Client: The target is a GIY-YIG domain-containing protein: MKEKQNVTYILQCSDGTLYTGWTNNLEKRLERHNAGQGAKYTRGRGPVKLMYMEEHETRQEAMQREAWIKKLTRKEKEALIHGQASVIK

The starting nanobody, numbered sequentially, is: QVQLQESGGGLVQPGGSLRLSCAASGRTSDIFSVSWFRQAPGKEREFVAVANLLGGGTFYADSVQGRFTVSRDDAKNTVYLQMNSLKPEDTAVYYCAIRLRRRGPYEPDYWGQGTQVTVSS

The predicted pose of the binder on its target:
């Protein structure tokens, strides 16, 4: 995929915890997380698995969505992952 | 458009196993994930499992964790749900559903017609 991306995502870390981020290149971002070169939180908690993604037209939309998802509870993030986003408040 | 066809349902005794299939056809290149849901009579449709086709993530409802496993055959655009140690409480119509890579919050974009699973002695 060579198209410009603006992606908000949720990862599951090796300890079972969830991490939310955004990126302009999802494949490279996943590689960096799994190489221990991702976010501070995910270092030492690899390997990570992609659980959820949303594509957006702009960086601003992806970042806004990331901020919103970071405020969700664990159960609400699970609802996004399950495809049950309509149950979130 | 994407078309989904479930198969593999049937009648099985408690403790038995079934393997459900969800075959996708049409414009499948944008599929992000395949999920399984189930709906028992008189109940709301509930989440069972999801397989993420990018990055390999899987997730299971607590009620099926350790008993059900999702797997996939990318060449056939098919996802499987292996159901072991089945209980009467697993009786339901099972649906596969897909989410496409798209903007905004993801609800399933397409649903299959469902396959009946009945666990009864």
């Amino acid at each position: 995929m060579k198209e410009k991306q603006n992606v908000t995502y949720i990862l599951q870390c090796s300890d079972g915890t969830l991490y939310t981020g955004w990126t302009n290149n999802l494949e490279k971002r996943l590689e960096r997380h799994n190489a221990g070169q991702g976010a501070k939180y995910t270092r030492g908690r690899g390997p990570v698995k992609l659980m959820y993604m949303e594509e957006h037209e702009t960086r601003q939309e992806a970042m806004q969505r990331e901020a919103w998802i970071k405020k969700l509870t664990r159960k609400e993030k699970e609802a996004l992952i399950h495809g049950q986003a309509s149950v979130i408040k | 458009q994407v078309q989904l066809q479930e198969s593999g349902g049937g009648l099985v005794q408690p403790g038995g196993s079934l393997r459900l299939s969800c075959a996708a056809s049409g414009r499948t290149s944008d599929i992000f994930s395949v999920s399984w849901f189930r709906q028992a009579p008189g109940k709301e449709r509930e989440f069972v499992a999801v397989a993420n086709l990018l990055g390999g993530g899987t997730f299971y409802a607590d009620s099926v964790q350790g008993r059900f496993t999702v797997s996939r055959d990318d060449a056939k655009n098919t996802v499987y749900l292996q159901m072991n140690s089945l209980k009467p409480e697993d009786t339901a119509v099972y649906y596969c559903a897909i989410r496409l890579r798209r903007r905004g919050p993801y609800e399933p974009d397409y649903w299959g017609q469902g396959t009946q699973v009945t666990v009864s002695s």

Consultant: All structures and binding changes here come from a computational model's assessment of predicted interfaces, not from measurement.

Client: The first step is G57L/G104P. Gly57 in CDR2 grazes target Lys49, Leu50 and Met51, while Gly104 in CDR3 grazes Tyr52, Glu54 and Glu55. What happens?

Consultant: The pair is computed to be unfavorable, with no reliable binding pose. Either loop may need glycine's small size or flexibility, but the effects cannot be separated.

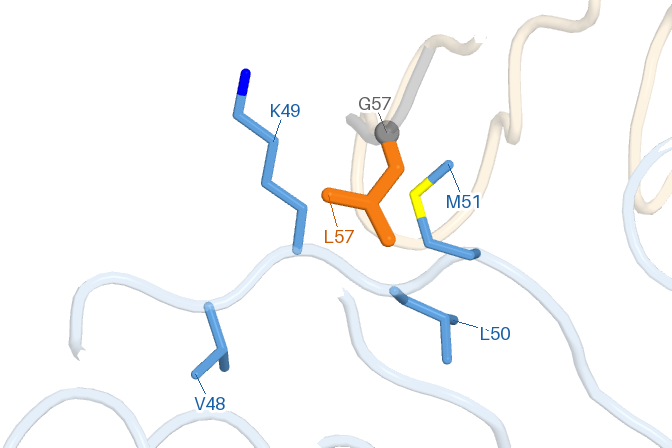
G57L overlaid on the earlier pose near target Lys49, Leu50 and Met51, with the old side chain gray, the new orange and target residues blue. Only one of the repeated predictions is pictured each time, with dashes for its possible hydrogen bonds; the text goes by what most predictions agree on, which may be fewer bonds.

Client: What about R99Y? This CDR3 arginine hydrogen-bonds to the backbone of target Leu80 and Ile81 and contacts Gly83.

Consultant: Predicted affinity decreases, and the pose is uncertain. A rigid ring probably cannot reproduce those backbone bonds.

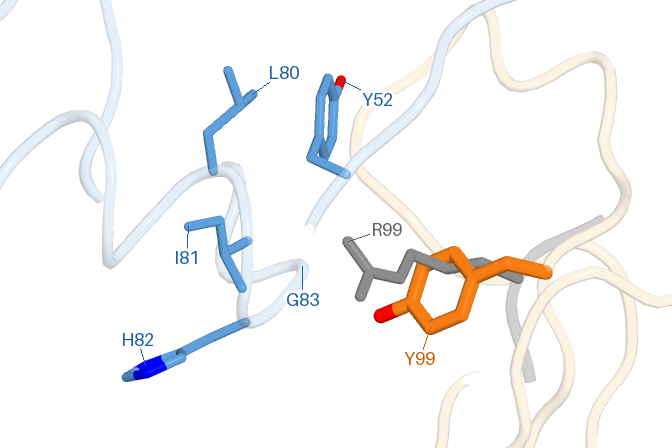
R99Y with target Leu80, Ile81 and Gly83.

Client: And G55P/P105E? Gly55 in CDR2 brushes target Lys49 and Leu50; Pro105 in CDR3 rests against target Arg65.

Consultant: Together they are predicted to be deleterious, leaving no dependable pose. Glutamate could in principle pair with Arg65, but either substitution may distort its loop.

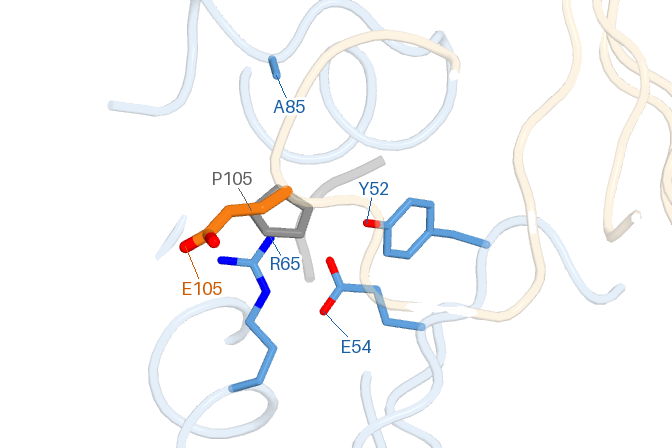
P105E with target Tyr52, Glu54 and Arg65.

Client: How does P108H fare, where the CDR3 proline lies against target Gly83?

Consultant: It is predicted to be neutral. Histidine keeps that contact, so proline seems dispensable. The starting design remains the parent sequence.

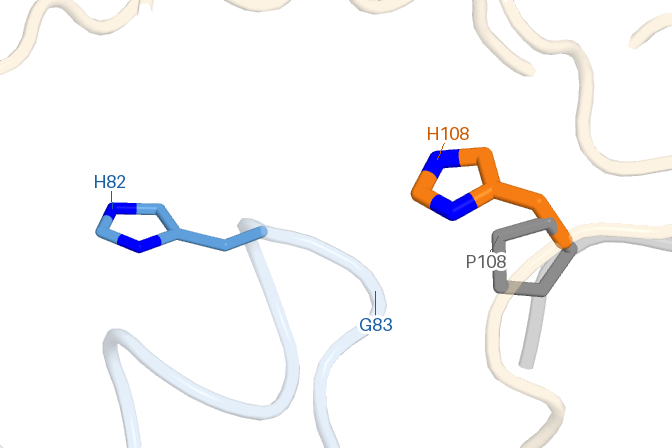
P108H with target His82 and Gly83.

Client: Thr58 in CDR2 only skims target Met51. What does T58M do?

Consultant: Predicted affinity is about unchanged, and it is not kept. Methionine also brushes target Gln12, but both contacts are marginal.

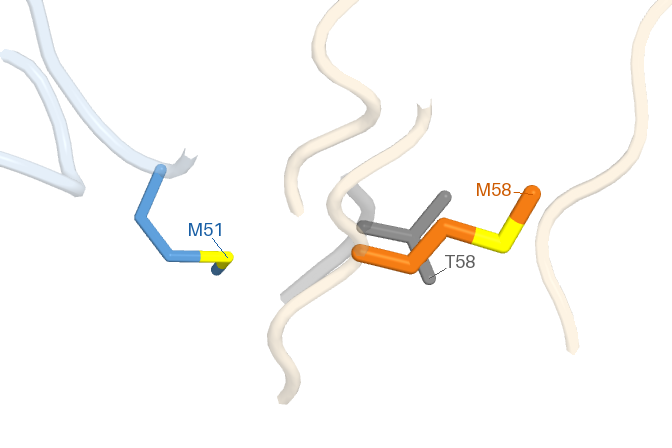
T58M with target Met51.

Client: Next is R101F, replacing a CDR3 arginine that leans on target Met53.

Consultant: That is predicted to be harmful, and the pose is unresolved. Phenylalanine often suits methionine, but nearby target Glu55 may favor a positive charge.

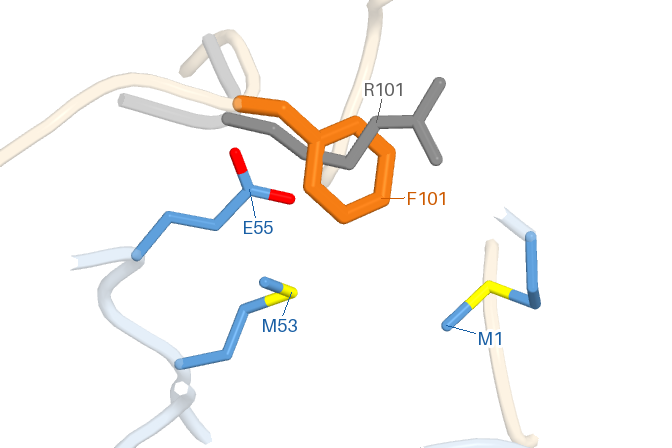
R101F with target Met53 and Glu55.

Client: What about I98P? Ile98 in CDR3 has no consistent target contact.

Consultant: Predicted affinity increases, so it enters the parent sequence. Proline makes no steady contact either, but binder Arg101 gains a backbone-to-backbone hydrogen bond with target Glu55. Binder Ser35 now bonds to the His82 backbone and Phe32 reaches Met51, while Phe59 loses Ile81. Proline may hold CDR3 in a better-fitting shape.

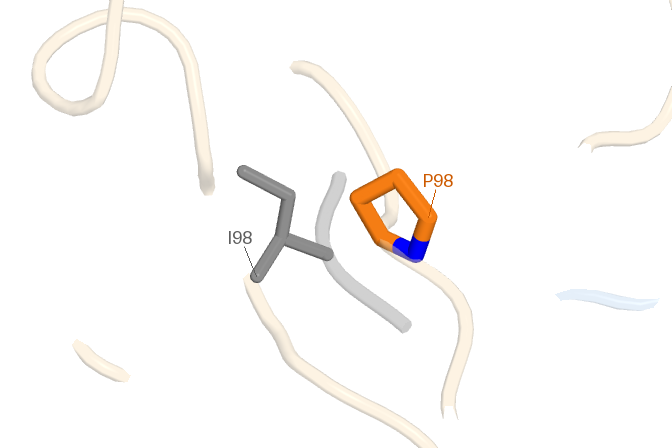
I98P, with no target residue close enough to draw.

Client: Then F32N/R101F? Phe32 in CDR1 covers target Leu50 through Met53. Arg101 now contacts Met53 and holds Glu55 by both a salt bridge and the backbone bond.

Consultant: The combination is computed to be strongly unfavorable, with no credible pose. It removes an aromatic ring from a hydrophobic patch and a charge from an ion pair; either could matter.

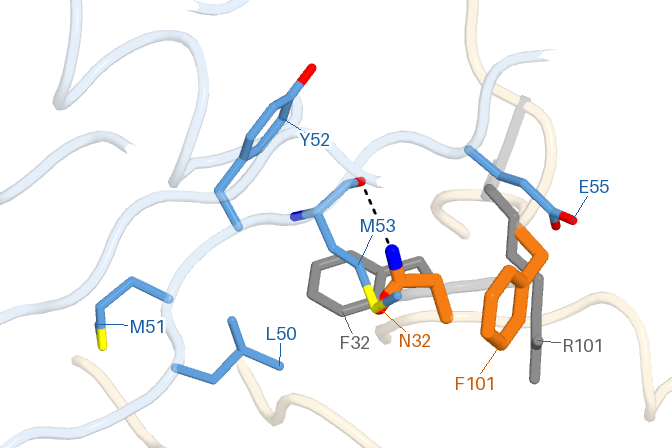
F32N/R101F with target Leu50 through Met53 and Glu55.

Client: And R101F alone on this parent sequence, with the same Met53 and Glu55 contacts at stake?

Consultant: Predicted affinity decreases sharply, again without a trustworthy pose. This substitution suffices for a large loss, so the cost of F32N remains unknown. Phenylalanine cannot form the salt bridge, which may explain why the penalty exceeds its earlier one.

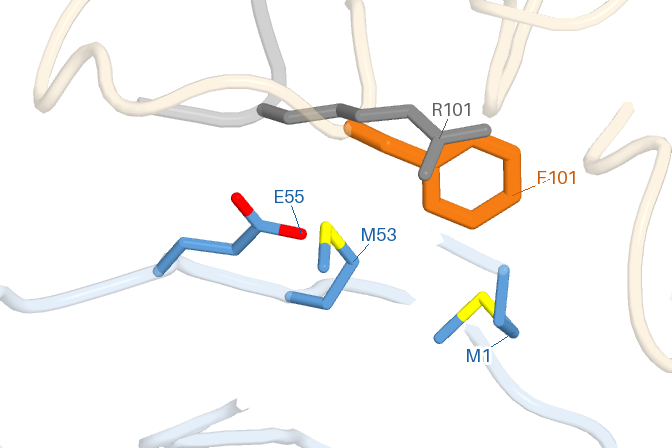
R101F with target Met53 and Glu55.

Client: How about R99L/R103K in CDR3? Arg99 hydrogen-bonds to target Tyr52 and the Leu80 backbone, and touches Gly83. Arg103 contacts target Glu54 and the like-charged Arg65.

Consultant: The pair is predicted to be deleterious. Leucine retains only a contact with Tyr52, and lysine shifts to Glu55 and Glu57. The lost hydrogen bonds may be responsible, though neither substitution is isolated.

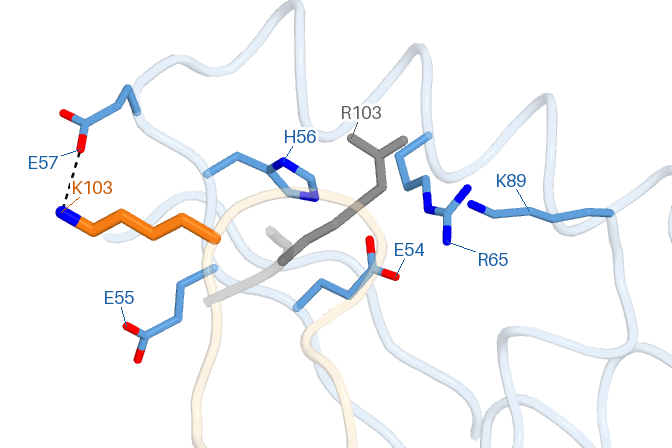
R103K with target Glu54, Glu55, Glu57 and Arg65.

Client: Asn52 in CDR2 hydrogen-bonds to the backbone of target Leu50 and Met51, and nestles against Met51. What comes of N52T?

Consultant: It is predicted to be beneficial and is carried forward. Threonine keeps the Leu50 bond and Met51 contact, giving up the Met51 bond. Binder Leu54 now meets Leu50, and Gly55 bonds to it backbone to backbone. The compact side chain probably lets CDR2 settle against this strand.

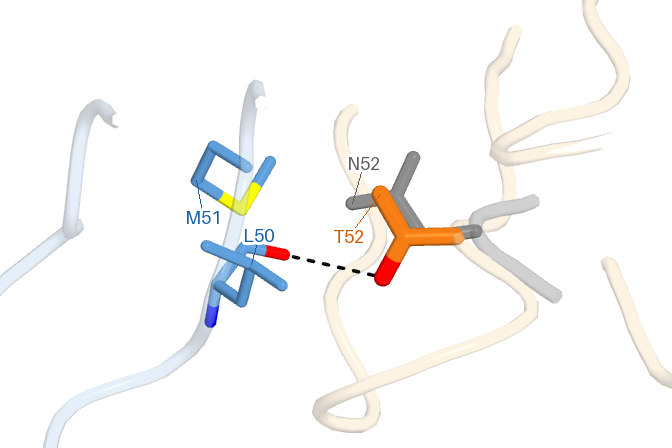
N52T with target Leu50 and Met51.

Client: And R99N? Arg99 currently contacts target Tyr52 and bonds to the Leu80 backbone.

Consultant: This is computed to be favorable and joins the parent sequence. Asparagine bonds to the backbone of target Gln84 instead. Binder Asp109 gains Gln84 and Leu54 gains Leu26, although Phe32 loses Leu50 and Met51, and the Gly55 bond disappears. A short polar side chain seems to fit this loop better than long arginine, bulky tyrosine or nonpolar leucine.

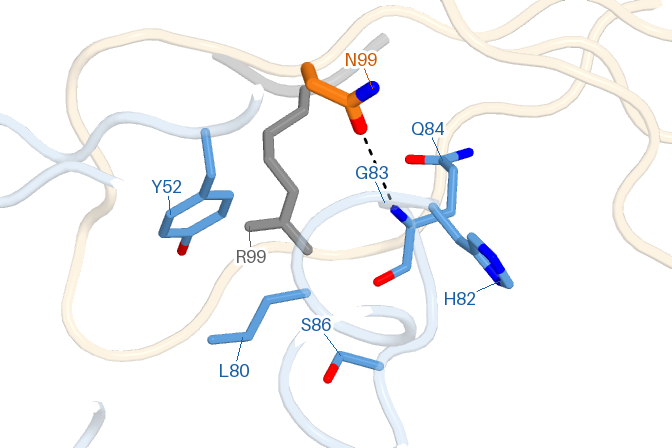
R99N with target Tyr52, Leu80 and Gln84.

Client: What about F32Y/L54F? Phe32 sits against target Tyr52 and Met53; Leu54 in CDR2 touches target Leu26, Glu27, Leu30 and Leu50.

Consultant: Predicted affinity increases, and both are kept. Tyr32 preserves the old contacts, while Phe54 lies against Leu26, Leu50 and Met53. Binder Gly55 and Gly57 both gain backbone bonds with Leu50. The rings may fill this hydrophobic surface better, but neither can be credited alone.

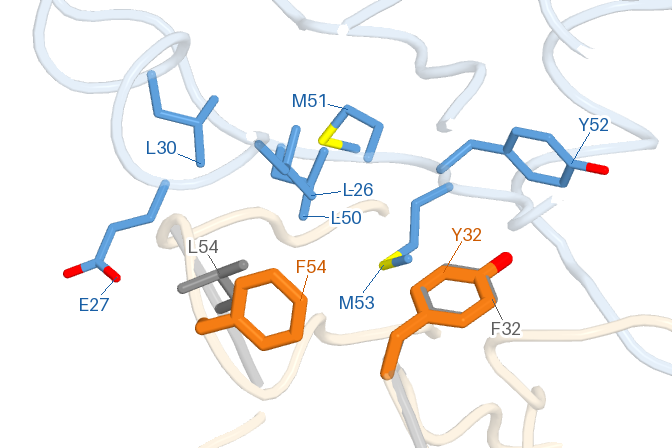
F32Y/L54F with target Leu26, Leu50, Tyr52 and Met53.

Client: Leu100 in CDR3 just grazes target Met53. Does L100R matter?

Consultant: It is predicted to be harmless but brings no gain, so leucine stays. Arginine is equally peripheral. Binder Phe59 regains Ile81 while Thr52 loses its packing against Leu50, perhaps an even trade.

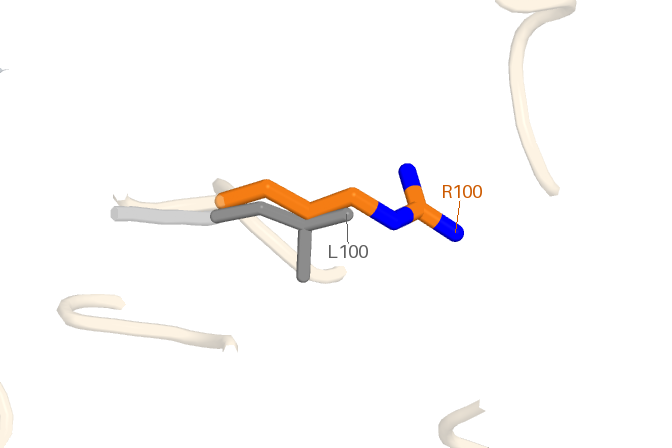
L100R, with no target residue near enough to show.

Client: And S33A, at a CDR1 serine with no persistent target contact?

Consultant: Predicted affinity holds level, and serine stays. Alanine makes no steady contact either. Binder Asn99 adds a bond to the target Ile81 backbone, without evident benefit.

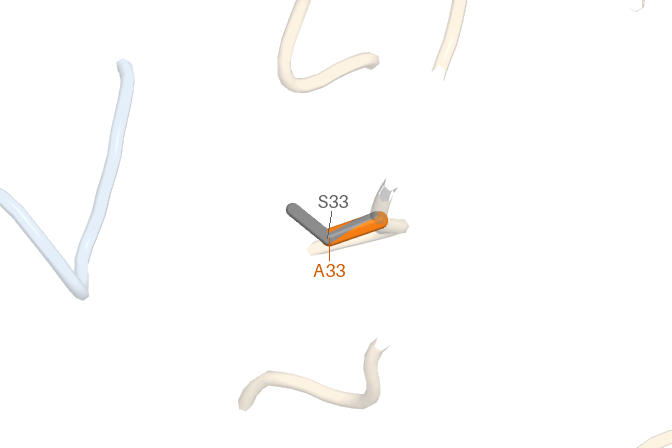
S33A, with no target residue within drawing range.

Client: What does E107S do? In this parent sequence, CDR3's Glu107 has no stable target contact.

Consultant: It is predicted to be neutral and is not adopted. Serine merely brushes target Lys89, suggesting that the position contributes little.

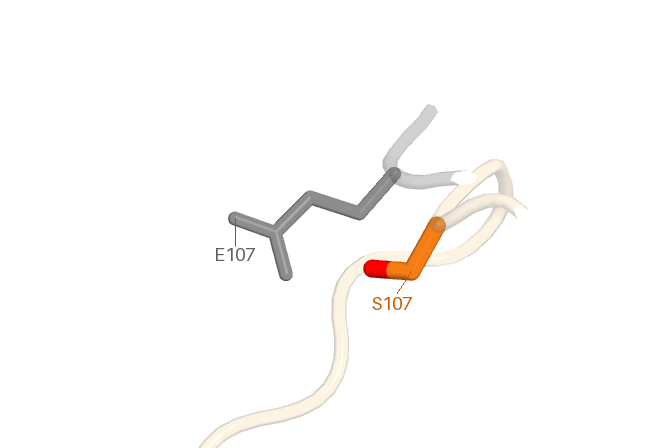
E107S, with no target residue close enough to appear.

Client: Which design comes out best, and what does this target want?

Consultant: The best carries F32Y/N52T/L54F/I98P/R99N. Its predicted affinity is far above the starting design's, and its interface is modelled with confidence: QVQLQESGGGLVQPGGSLRLSCAASGRTSDIYSVSWFRQAPGKEREFVAVATLFGGGTFYADSVQGRFTVSRDDAKNTVYLQMNSLKPEDTAVYYCAPNLRRRGPYEPDYWGQGTQVTVSS

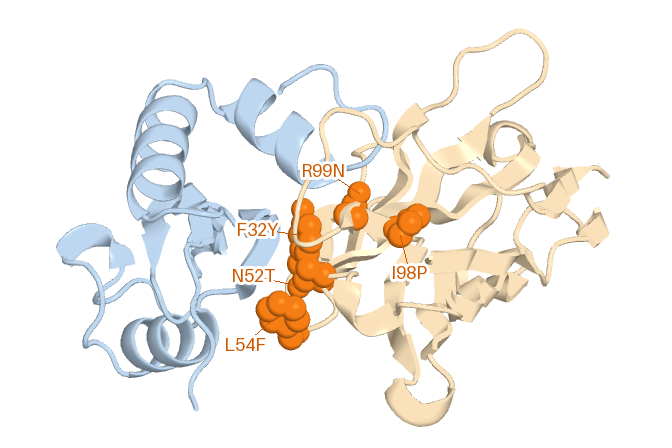
The final complex, with the target pale blue, the binder pale orange and substituted side chains as orange spheres.

Consultant: The predictions favor aromatic rings at binder positions 32 and 54 over the surface formed by target Leu26, Leu50, Tyr52 and Met53. Beside them, compact, polar Thr52 and the backbones of Gly55 and Gly57 hydrogen-bond to target Leu50.

In CDR3, they favor proline at 98, apparently for shape, and a short polar residue at 99 for the target Gln84 backbone. Arginine belongs at 101, pairing with target Glu55, while binder Arg102 engages Glu55 and Glu57. Binder Ser35, Phe47 and Phe59 surround target His82, and Ala97, Asp109, Tyr110 and Trp111 meet Gln84, though these positions are untested.

The predictions argue most clearly against phenylalanine at 101 and tyrosine at 99. Replacing the loop glycines also looks risky, although that evidence comes only from paired substitutions. Binder positions 33, 58, 100, 107 and 108 tolerate the substitutions tried, without a predicted gain.